# Redesigning a minibinder against a (2Fe-2S) ferredoxin domain-containing protein

The target is a (2Fe-2S) ferredoxin domain-containing protein from Nitrobacteraceae; the sequence shown may be one domain of it.

Target sequence: MPEKSSKSASPMLVRPRRAAPVLVCRKCLKRSDEGRDVGRALKSELKARRPDGLKPAKLVMTGCFGLCPKRSIVVASGASLQRQEYVLVEDRDQVPRALALLNGERDG

Starting binder sequence: SREDREEMIEFLRDFRRRLQRMSREELKEALKELDEKVSRLISDERVRSWVAGYLKFLRKNIDNQDIEDVREVIVAILDFLLDMLDDNS

Predicted complex (target, then binder):
């Protein structure tokens, strides 16, 4: 016999069309000697990390997260903010790993 | 449900349309409503958790940051949700 289906609405099947926004501290970008290069690398890497057909994550400059490192740029995502985690980026070479950490990815 | 999806989309579009004219207090009220609707209408726990993270940031910072910076974060959240919901019909 067919299984009797629930009459509740189907769960909303969602598949993001755009990666979740990445937030970066504006003050960190302006203060750090590496800020311009890191900002450009953030934008470039976000565009490079999109799967087929997905829109890249927006990079949003925002105010202070409450951390004011002298030589680092503070970056966060929704997931990292939920866990109260922040990634500190010292130079552009760290950007790919920083974005992987925000996504909860490990090297491999 | 279709009705839940349409309710959420209409709310998100209305919020986005009004965003540039809203005071900090109006934004707080709309963000509270956004939180309630996401919790009720979006079943994907990862999406709900991501949005909760942004809302936590906004609650801590809406009164002490430049209003245009606050609006840019909100626009990014609204566009993320609209992109997800409009294309899942």
């Amino acid at each position: 016999m067919p299984e009797k289906s629930s009459k509740s609405a189907s769960p909303m099947l969602v598949r993001p069309r755009r990666a979740a926004p990445v937030l970066v501290c504006r003050k960190c970008l302006k203060r750090s000697d590496e800020g311009r290069d890191v900002g450009r690398a953030l934008k470039s890497e976000l565009k490079a990390r999109r799967p087929d057909g997905l829109k890249p994550a927006k990079l949003v400059m925002t105010g202070c997260f409450g951390l004011c490192p002298k030589r680092s740029i503070v970056v966060a995502s929704g997931a990292s903010l939920q866990r109260q985690e922040y990634v500190l980026v010292e130079d552009r070479d760290q950007v790919p790993r920083a974005l992987a950490l925000l996504n909860g990815e490990r090297d491999g | 449900s279709r009705e839940d999806r349409e309710e959420m989309i209409e709310f998100l579009r209305d919020f986005r349309r009004r965003l540039q004219r809203m005071s900090r207090e109006e934004l707080k009220e709309a963000l509270k409503e956004l939180d309630e609707k996401v919790s009720r209408l979006i079943s994907d726990e990862r999406v709900r958790s991501w949005v909760a993270g942004y809302l936590k940031f906004l609650r801590k910072n809406i009164d002490n940051q430049d209003i245009e910076d606050v609006r840019e974060v909100i626009v990014a959240i609204l566009d993320f949700l609209l992109d997800m919901l409009d294309d899942n019909s």

The structures here are computed, and the effect of each mutation is inferred from how a structure prediction model scores the interface, not measured at the bench.

## Ser1Arg, Glu72Ile and Phe80Lys

This variant changes three binder residues. Ser1, in the N-terminal loop, lies near the target's Ser10, and Glu72, on helix 4, makes slight contact with the target's Val60 and Met61. Phe80, further along helix 4, packs against the target's Arg18, Ala19, Ala20 and Pro21.

The variant ranks far worse than the starting design, which remains the best design so far. Lys80 and Arg1 find no steady partner on the target, while Ile72 moves onto the target's Pro21 and Lys58 as the whole pose shifts. A likely contributor is the swap of a large aromatic ring for a charged chain on a mostly nonpolar patch that also holds an arginine, but the three mutations can't be separated.

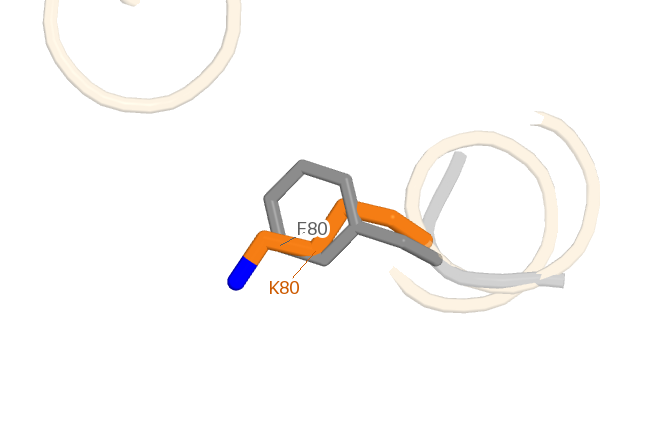
Close-up of Phe80Lys, with the old side chain gray, the new one orange and target residues in blue where present; the old binder is laid onto the new pose, and no target residue is close enough to be drawn. Here and below, any dashes link polar atoms that lie close in one sampled model; only those that persist from model to model count as bonds in the text.

## Glu72Ser

Here Glu72 is changed alone. In the best design so far its acidic side chain only grazes the target's Val60 and Met61 from helix 4.

Predicted affinity is about unchanged, and the mutation is not carried forward. Ser72 touches the same two residues just as lightly. The original glutamate was probably contributing little, so a smaller polar residue does no visible harm.

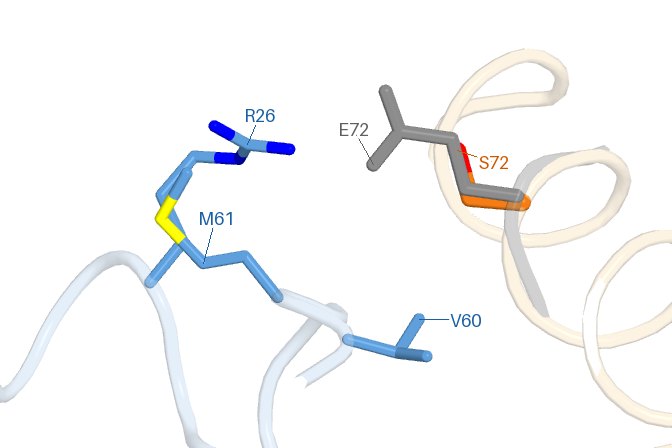
Close-up of Glu72Ser with the target's Arg26, Val60 and Met61.

## Ser1Ile, Asp83Trp and Met84Gln

Ser1 again starts out near the target's Ser10. Asp83, near the end of helix 4, forms a salt bridge with the target's Lys55, and its neighbor Met84 packs on the target's Val14 and Pro16.

The modelled interface deteriorates, so all three mutations are dropped. Trp83 packs on the target's Arg18 and Lys55 but cannot form the salt bridge. Gln84 gains a hydrogen bond to the backbone of Arg18 and gives up Met84's packing, and Ile1 has no steady contact. Trading nonpolar packing for a polar side chain at 84 may be part of the cost, though the variant doesn't isolate it.

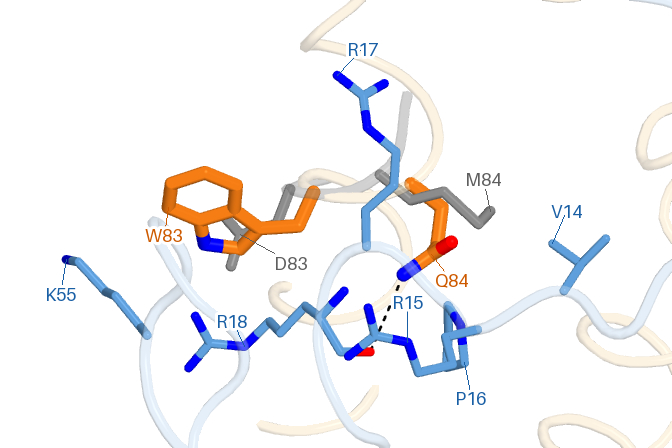
Close-up of Asp83Trp and Met84Gln with the target's Val14, Arg15, Pro16, Arg17, Arg18 and Lys55.

## Trp50Phe, Tyr54Trp and Glu72Phe

Trp50 and Tyr54 sit one turn apart on helix 3. Trp50 packs on the target's Ala20 and Ala79. Tyr54 packs on Pro21, Leu23, Ser77 and Gly78, and its side chain hydrogen-bonds to the backbone of Pro21 and Gly78. Glu72 has only its light contact with Val60 and Met61.

This variant is predicted to impair binding badly, and the starting design still leads. Phe50 packs on the target's Ala20, Pro21 and Gly78, and Trp54 keeps much of the old packing, but the hydrogen bonds from position 54 are gone. Phe72 still only brushes its neighbors. The lost hydrogen bonds are a plausible reason for the fall, yet the three changes came together.

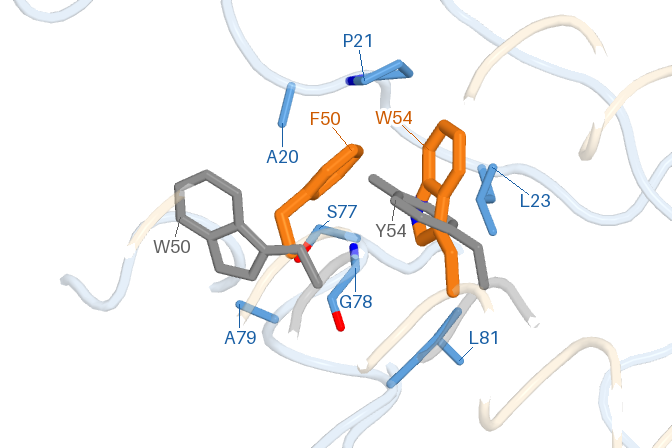
Close-up of Trp50Phe and Tyr54Trp with the target's Ala20, Pro21, Leu23, Ser77, Gly78, Ala79 and Leu81.

## Trp50Glu

Trp50 is now changed alone, from a big aromatic residue packed on the target's Ala20 and Ala79 to a smaller, acidic one.

The variant ranks better than the starting design and becomes the best design so far, so Glu50 is carried forward. Its side chain packs on the target's Ala20, Gly78 and Ala79 and also hydrogen-bonds to the backbone of Gly78 and Ala79. Tyr54 loses its hydrogen bond to Gly78 but keeps the one to Pro21. The gain probably reflects polar groups on the target's backbone that glutamate can pair with, where tryptophan only packed.

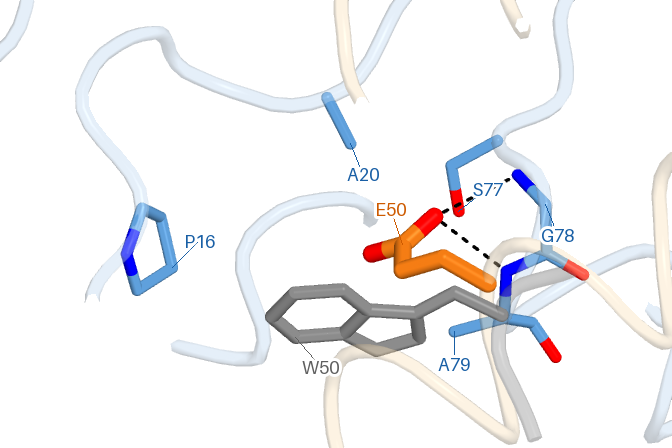
Close-up of Trp50Glu with the target's Pro16, Ala20, Ser77, Gly78 and Ala79.

## Asp4Asn, Asp44Thr and Asp83Glu

Three aspartates change together in the Glu50 design. Asp4, on helix 1, lightly touches the target's Met12; Asp44, in a loop, lightly touches Val14; and Asp83 holds its salt bridge with Lys55.

Predicted affinity rises, and all three mutations are carried forward alongside Glu50. Asn4 hydrogen-bonds to the backbone of the target's Ser10 and packs on Met12. Thr44 hydrogen-bonds to the backbone of Val14 and packs on it. Glu83 forms salt bridges with both Arg18 and Lys55. Each site gains contacts, which fits the better rank, but nothing here shows which mutation matters most.

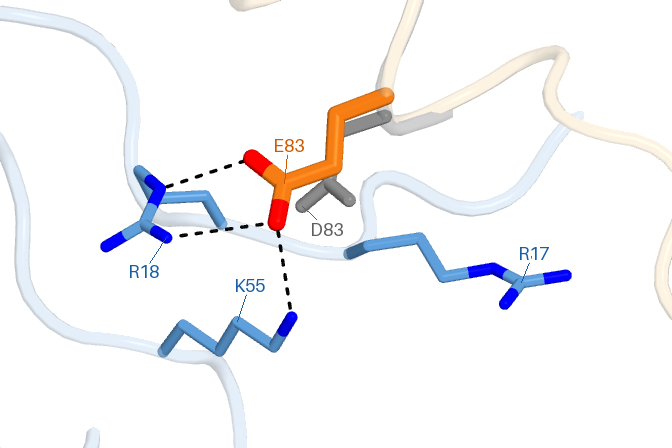
Close-up of Asp83Glu with the target's Arg17, Arg18 and Lys55.

## Asn88Ser

Asn88 lies in the C-terminal loop, where it makes only glancing contact with the target's Arg17. Serine is shorter and still polar.

The modelled interface is essentially unchanged, and Asn88 stays. Ser88 has no steady contact with the target, so this position appears to sit at the margin of the interface.

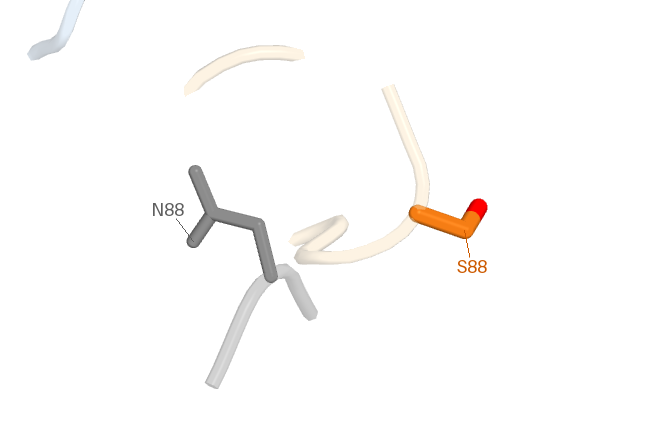
Close-up of Asn88Ser, with the old binder laid onto the new pose; no target residue is close enough to be drawn.

## Arg40Tyr, Leu41Phe and Glu50Asn

On helix 2, Arg40 lightly touches the target's Pro11, and Leu41 pairs with Met12 through a hydrogen bond between the two backbones. Glu50 is the residue that replaced tryptophan, packed on Ala20, Gly78 and Ala79 and hydrogen-bonded to the backbone of the last two.

The variant ranks about level with the best design so far, which is kept. Asn50 reproduces every listed contact of Glu50. Phe41 keeps the backbone pairing and adds packing on Met12, while Tyr40 makes only loose contacts. Since asparagine is uncharged, hydrogen bonding may matter more than negative charge at 50, although the other two mutations could mask a difference.

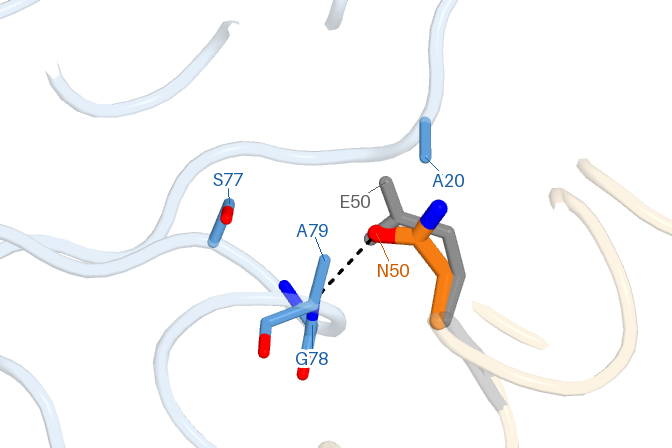
Close-up of Glu50Asn with the target's Ala20, Ser77, Gly78 and Ala79.

## Lys56Glu

Lys56, on helix 3, reaches the target with one side-chain hydrogen bond to the backbone of Gln82. The mutation reverses its charge.

Predicted binding barely moves, and the lysine is retained. Glu56 makes no steady contact with the target, so the original hydrogen bond is lost without a visible penalty. It was probably a minor, peripheral contact.

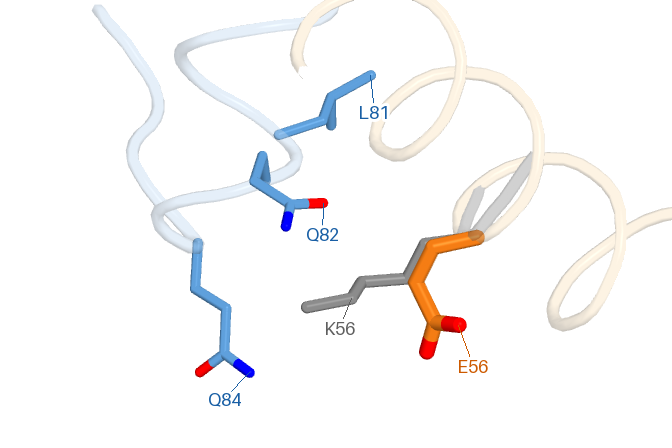
Close-up of Lys56Glu with the target's Leu81, Gln82 and Gln84.

## Thr44Lys, Asp69Tyr and Glu83Thr

Thr44 hydrogen-bonds to the backbone of the target's Val14 and packs on it. Asp69, on helix 4, forms a salt bridge with Arg26 and packs on Thr62. Glu83 bridges Arg18 and Lys55.

This combination is predicted to impair binding, so none of it is kept. Lys44 packs on Val14 and Pro16 but loses the hydrogen bond. Tyr69 hydrogen-bonds to Arg26 and packs on it, along with Thr62 and Gly63. Thr83 merely packs on Arg17. The binder has given up two acidic side chains facing basic target residues and added a lysine, a change in charge that may explain the drop.

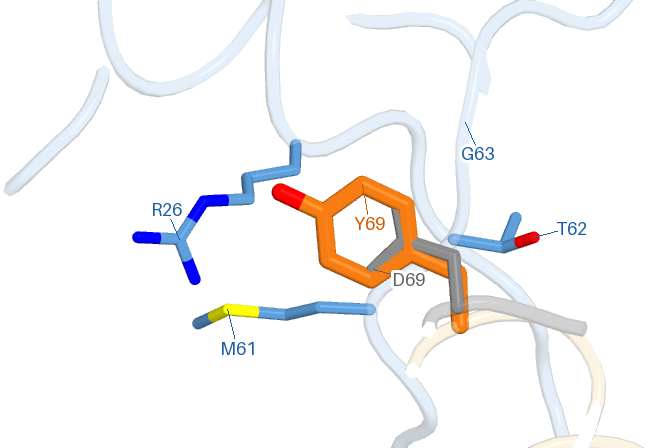
Close-up of Asp69Tyr with the target's Arg26, Met61, Thr62 and Gly63.

## Gly53Ser, Phe57Ser and Glu83Lys

Gly53 and Phe57 share a face of helix 3. Gly53 lies close to the target's Gly78, Leu81 and Gln82, while Phe57 packs into a group formed by Leu23, Thr62, Phe65 and Leu81. Glu83 again starts with its two salt bridges.

The variant ranks far worse, and the best design so far stands. The model no longer settles on a trustworthy arrangement, so the new side chains' contacts can't be read. Replacing Phe57 with a small polar residue removes a large nonpolar group from a largely nonpolar pocket, a likely factor, but the other two mutations may share the blame.

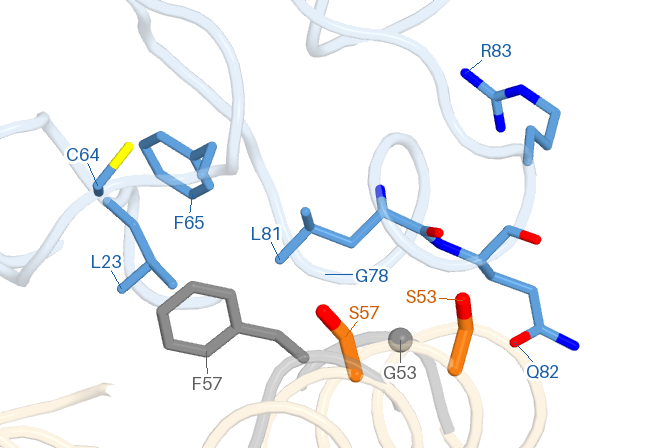
Close-up of Gly53Ser and Phe57Ser, with the variant laid onto the earlier design's pose and the target's Leu23, Cys64, Phe65, Gly78, Leu81, Gln82 and Arg83 drawn.

## Asn61Tyr

Asn61, near the end of helix 3, has slight contact with the target's Cys64. Tyrosine offers a much larger, aromatic side chain.

The rank is about the same, and Asn61 remains. Tyr61 packs on the target's Phe65 and hydrogen-bonds to its backbone. These added contacts bring no predicted gain, and the contacts alone don't explain why.

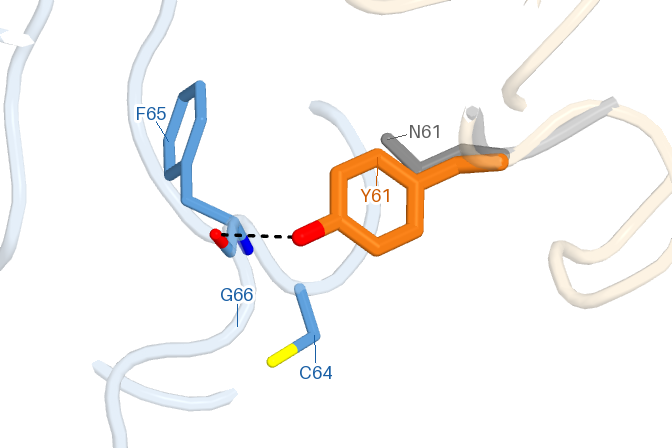
Close-up of Asn61Tyr with the target's Cys64, Phe65 and Gly66.

## Asp69Tyr alone

This mutation appeared earlier in a combination and is now isolated. Asp69 has its salt bridge with the target's Arg26 and packs on Thr62.

Predicted affinity holds roughly steady, so the aspartate is kept. Tyr69 packs on both Arg26 and Thr62. An aromatic ring resting on arginine may make up for the missing salt bridge. This mutation alone therefore doesn't account for the earlier combination's poorer rank.

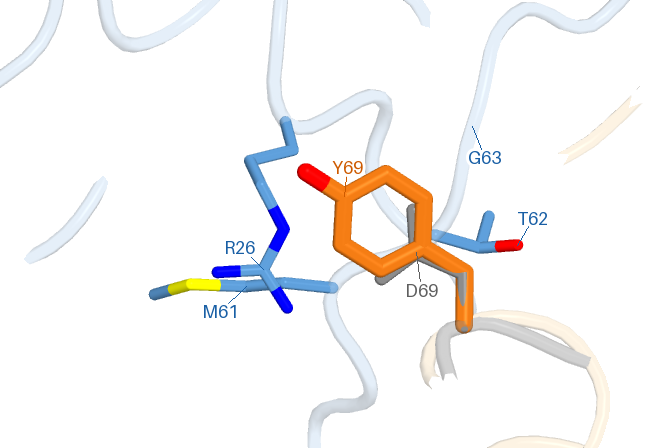
Close-up of Asp69Tyr with the target's Arg26, Met61, Thr62 and Gly63.

## Arg40Val

Arg40, on helix 2, makes only light contact with the target's Pro11. Valine removes both its charge and its length.

The modelled interface neither improves nor deteriorates noticeably, and Arg40 stays. Val40 touches Pro11 just as lightly, so there was little interaction to lose.

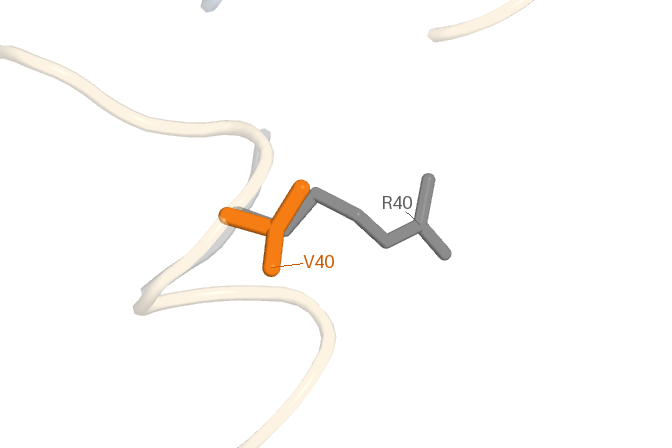
Close-up of Arg40Val; no target residue is close enough to be drawn.

## Glu83Ile

Glu83 is tested alone, with its packing on the target's Arg18 and its salt bridges to Arg18 and Lys55 at stake.

The variant ranks about the same as the best design so far, which is unchanged. Ile83 packs on the target's Arg17 and Lys55 instead. Nonpolar contact with the long side chains of these basic residues may offset the lost salt bridges.

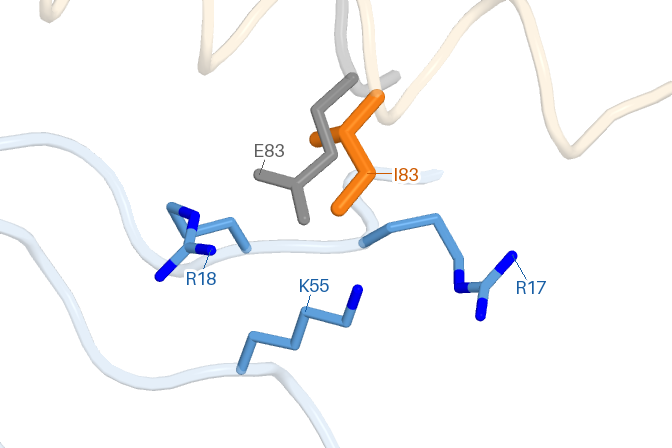
Close-up of Glu83Ile with the target's Arg17, Arg18 and Lys55.

## Gln65His

Gln65, in the loop between helices 3 and 4, packs on the target's Gly63 and hydrogen-bonds to the backbone of Gly63 and Cys64.

Binding is predicted to be about as strong as before, and the glutamine is kept. His65 packs on both residues and retains the hydrogen bond to the backbone of Cys64. Another polar side chain seems able to do much the same job.

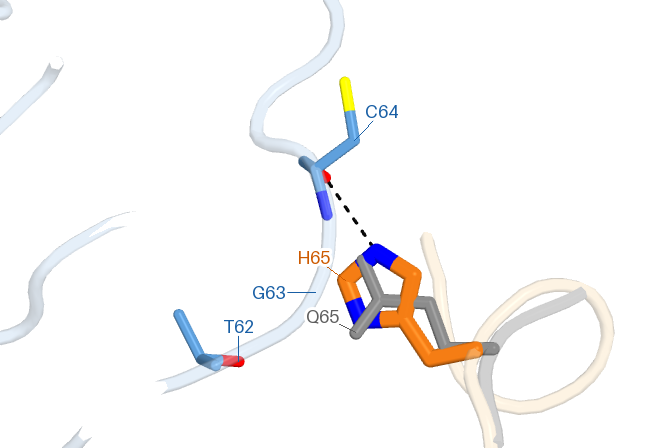
Close-up of Gln65His with the target's Thr62, Gly63 and Cys64.

## The final design

The overall best is the starting design with Asp4Asn, Asp44Thr, Trp50Glu and Asp83Glu. It ranks better than the start, and its predicted interface is confident.

Final binder sequence: SRENREEMIEFLRDFRRRLQRMSREELKEALKELDEKVSRLISTERVRSEVAGYLKFLRKNIDNQDIEDVREVIVAILDFLLEMLDDNS

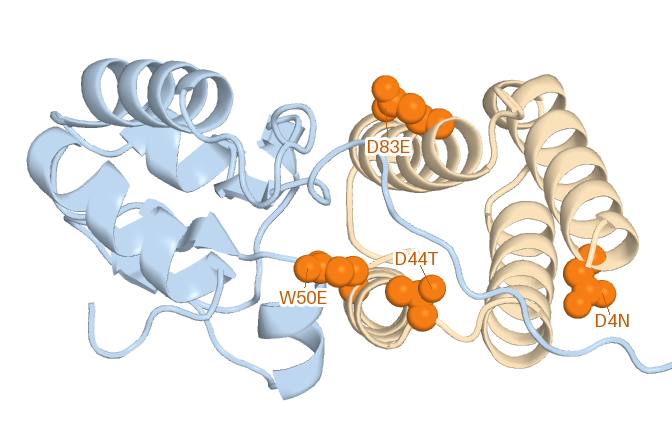
The whole final complex, with the target pale blue, the binder pale orange and the side chains that differ from the start shown as orange spheres.

## What this target wants from a binder

The predictions favor a nonpolar core with polar contacts around it. Phe57 fills the target's Leu23, Thr62, Phe65 and Leu81 group, and Phe80 covers Pro16 through Pro21. Large nonpolar side chains look right for both, and polar or charged replacements are best avoided, though each was tested only in combination. The same caution applies to keeping Met84 nonpolar and Tyr54 able to hydrogen-bond as well as pack.

The clearest single lesson is at position 50, where glutamate, which can hydrogen-bond to the backbone of the target's Gly78 and Ala79, is favored over tryptophan. Asparagine looks similar, with less certainty. Asn4 and Thr44 make comparable contacts with the backbone of Ser10 and Val14, but they were gained together with Glu83, so their separate worth is unknown.

Opposite the target's Arg17, Arg18, Arg26 and Lys55, acidic side chains at 69 and 83 are a sensible choice but not a strict need: tyrosine at 69 and isoleucine at 83 each hold level alone. Lysine at 83 appeared only in a failed combination and offers like charge to a basic patch, so it is a poor bet.

Positions 40, 56, 72 and 88 tolerate the single changes tried, which leaves them free for other aims, such as solubility. More contact is not automatically better, as Asn61Tyr shows.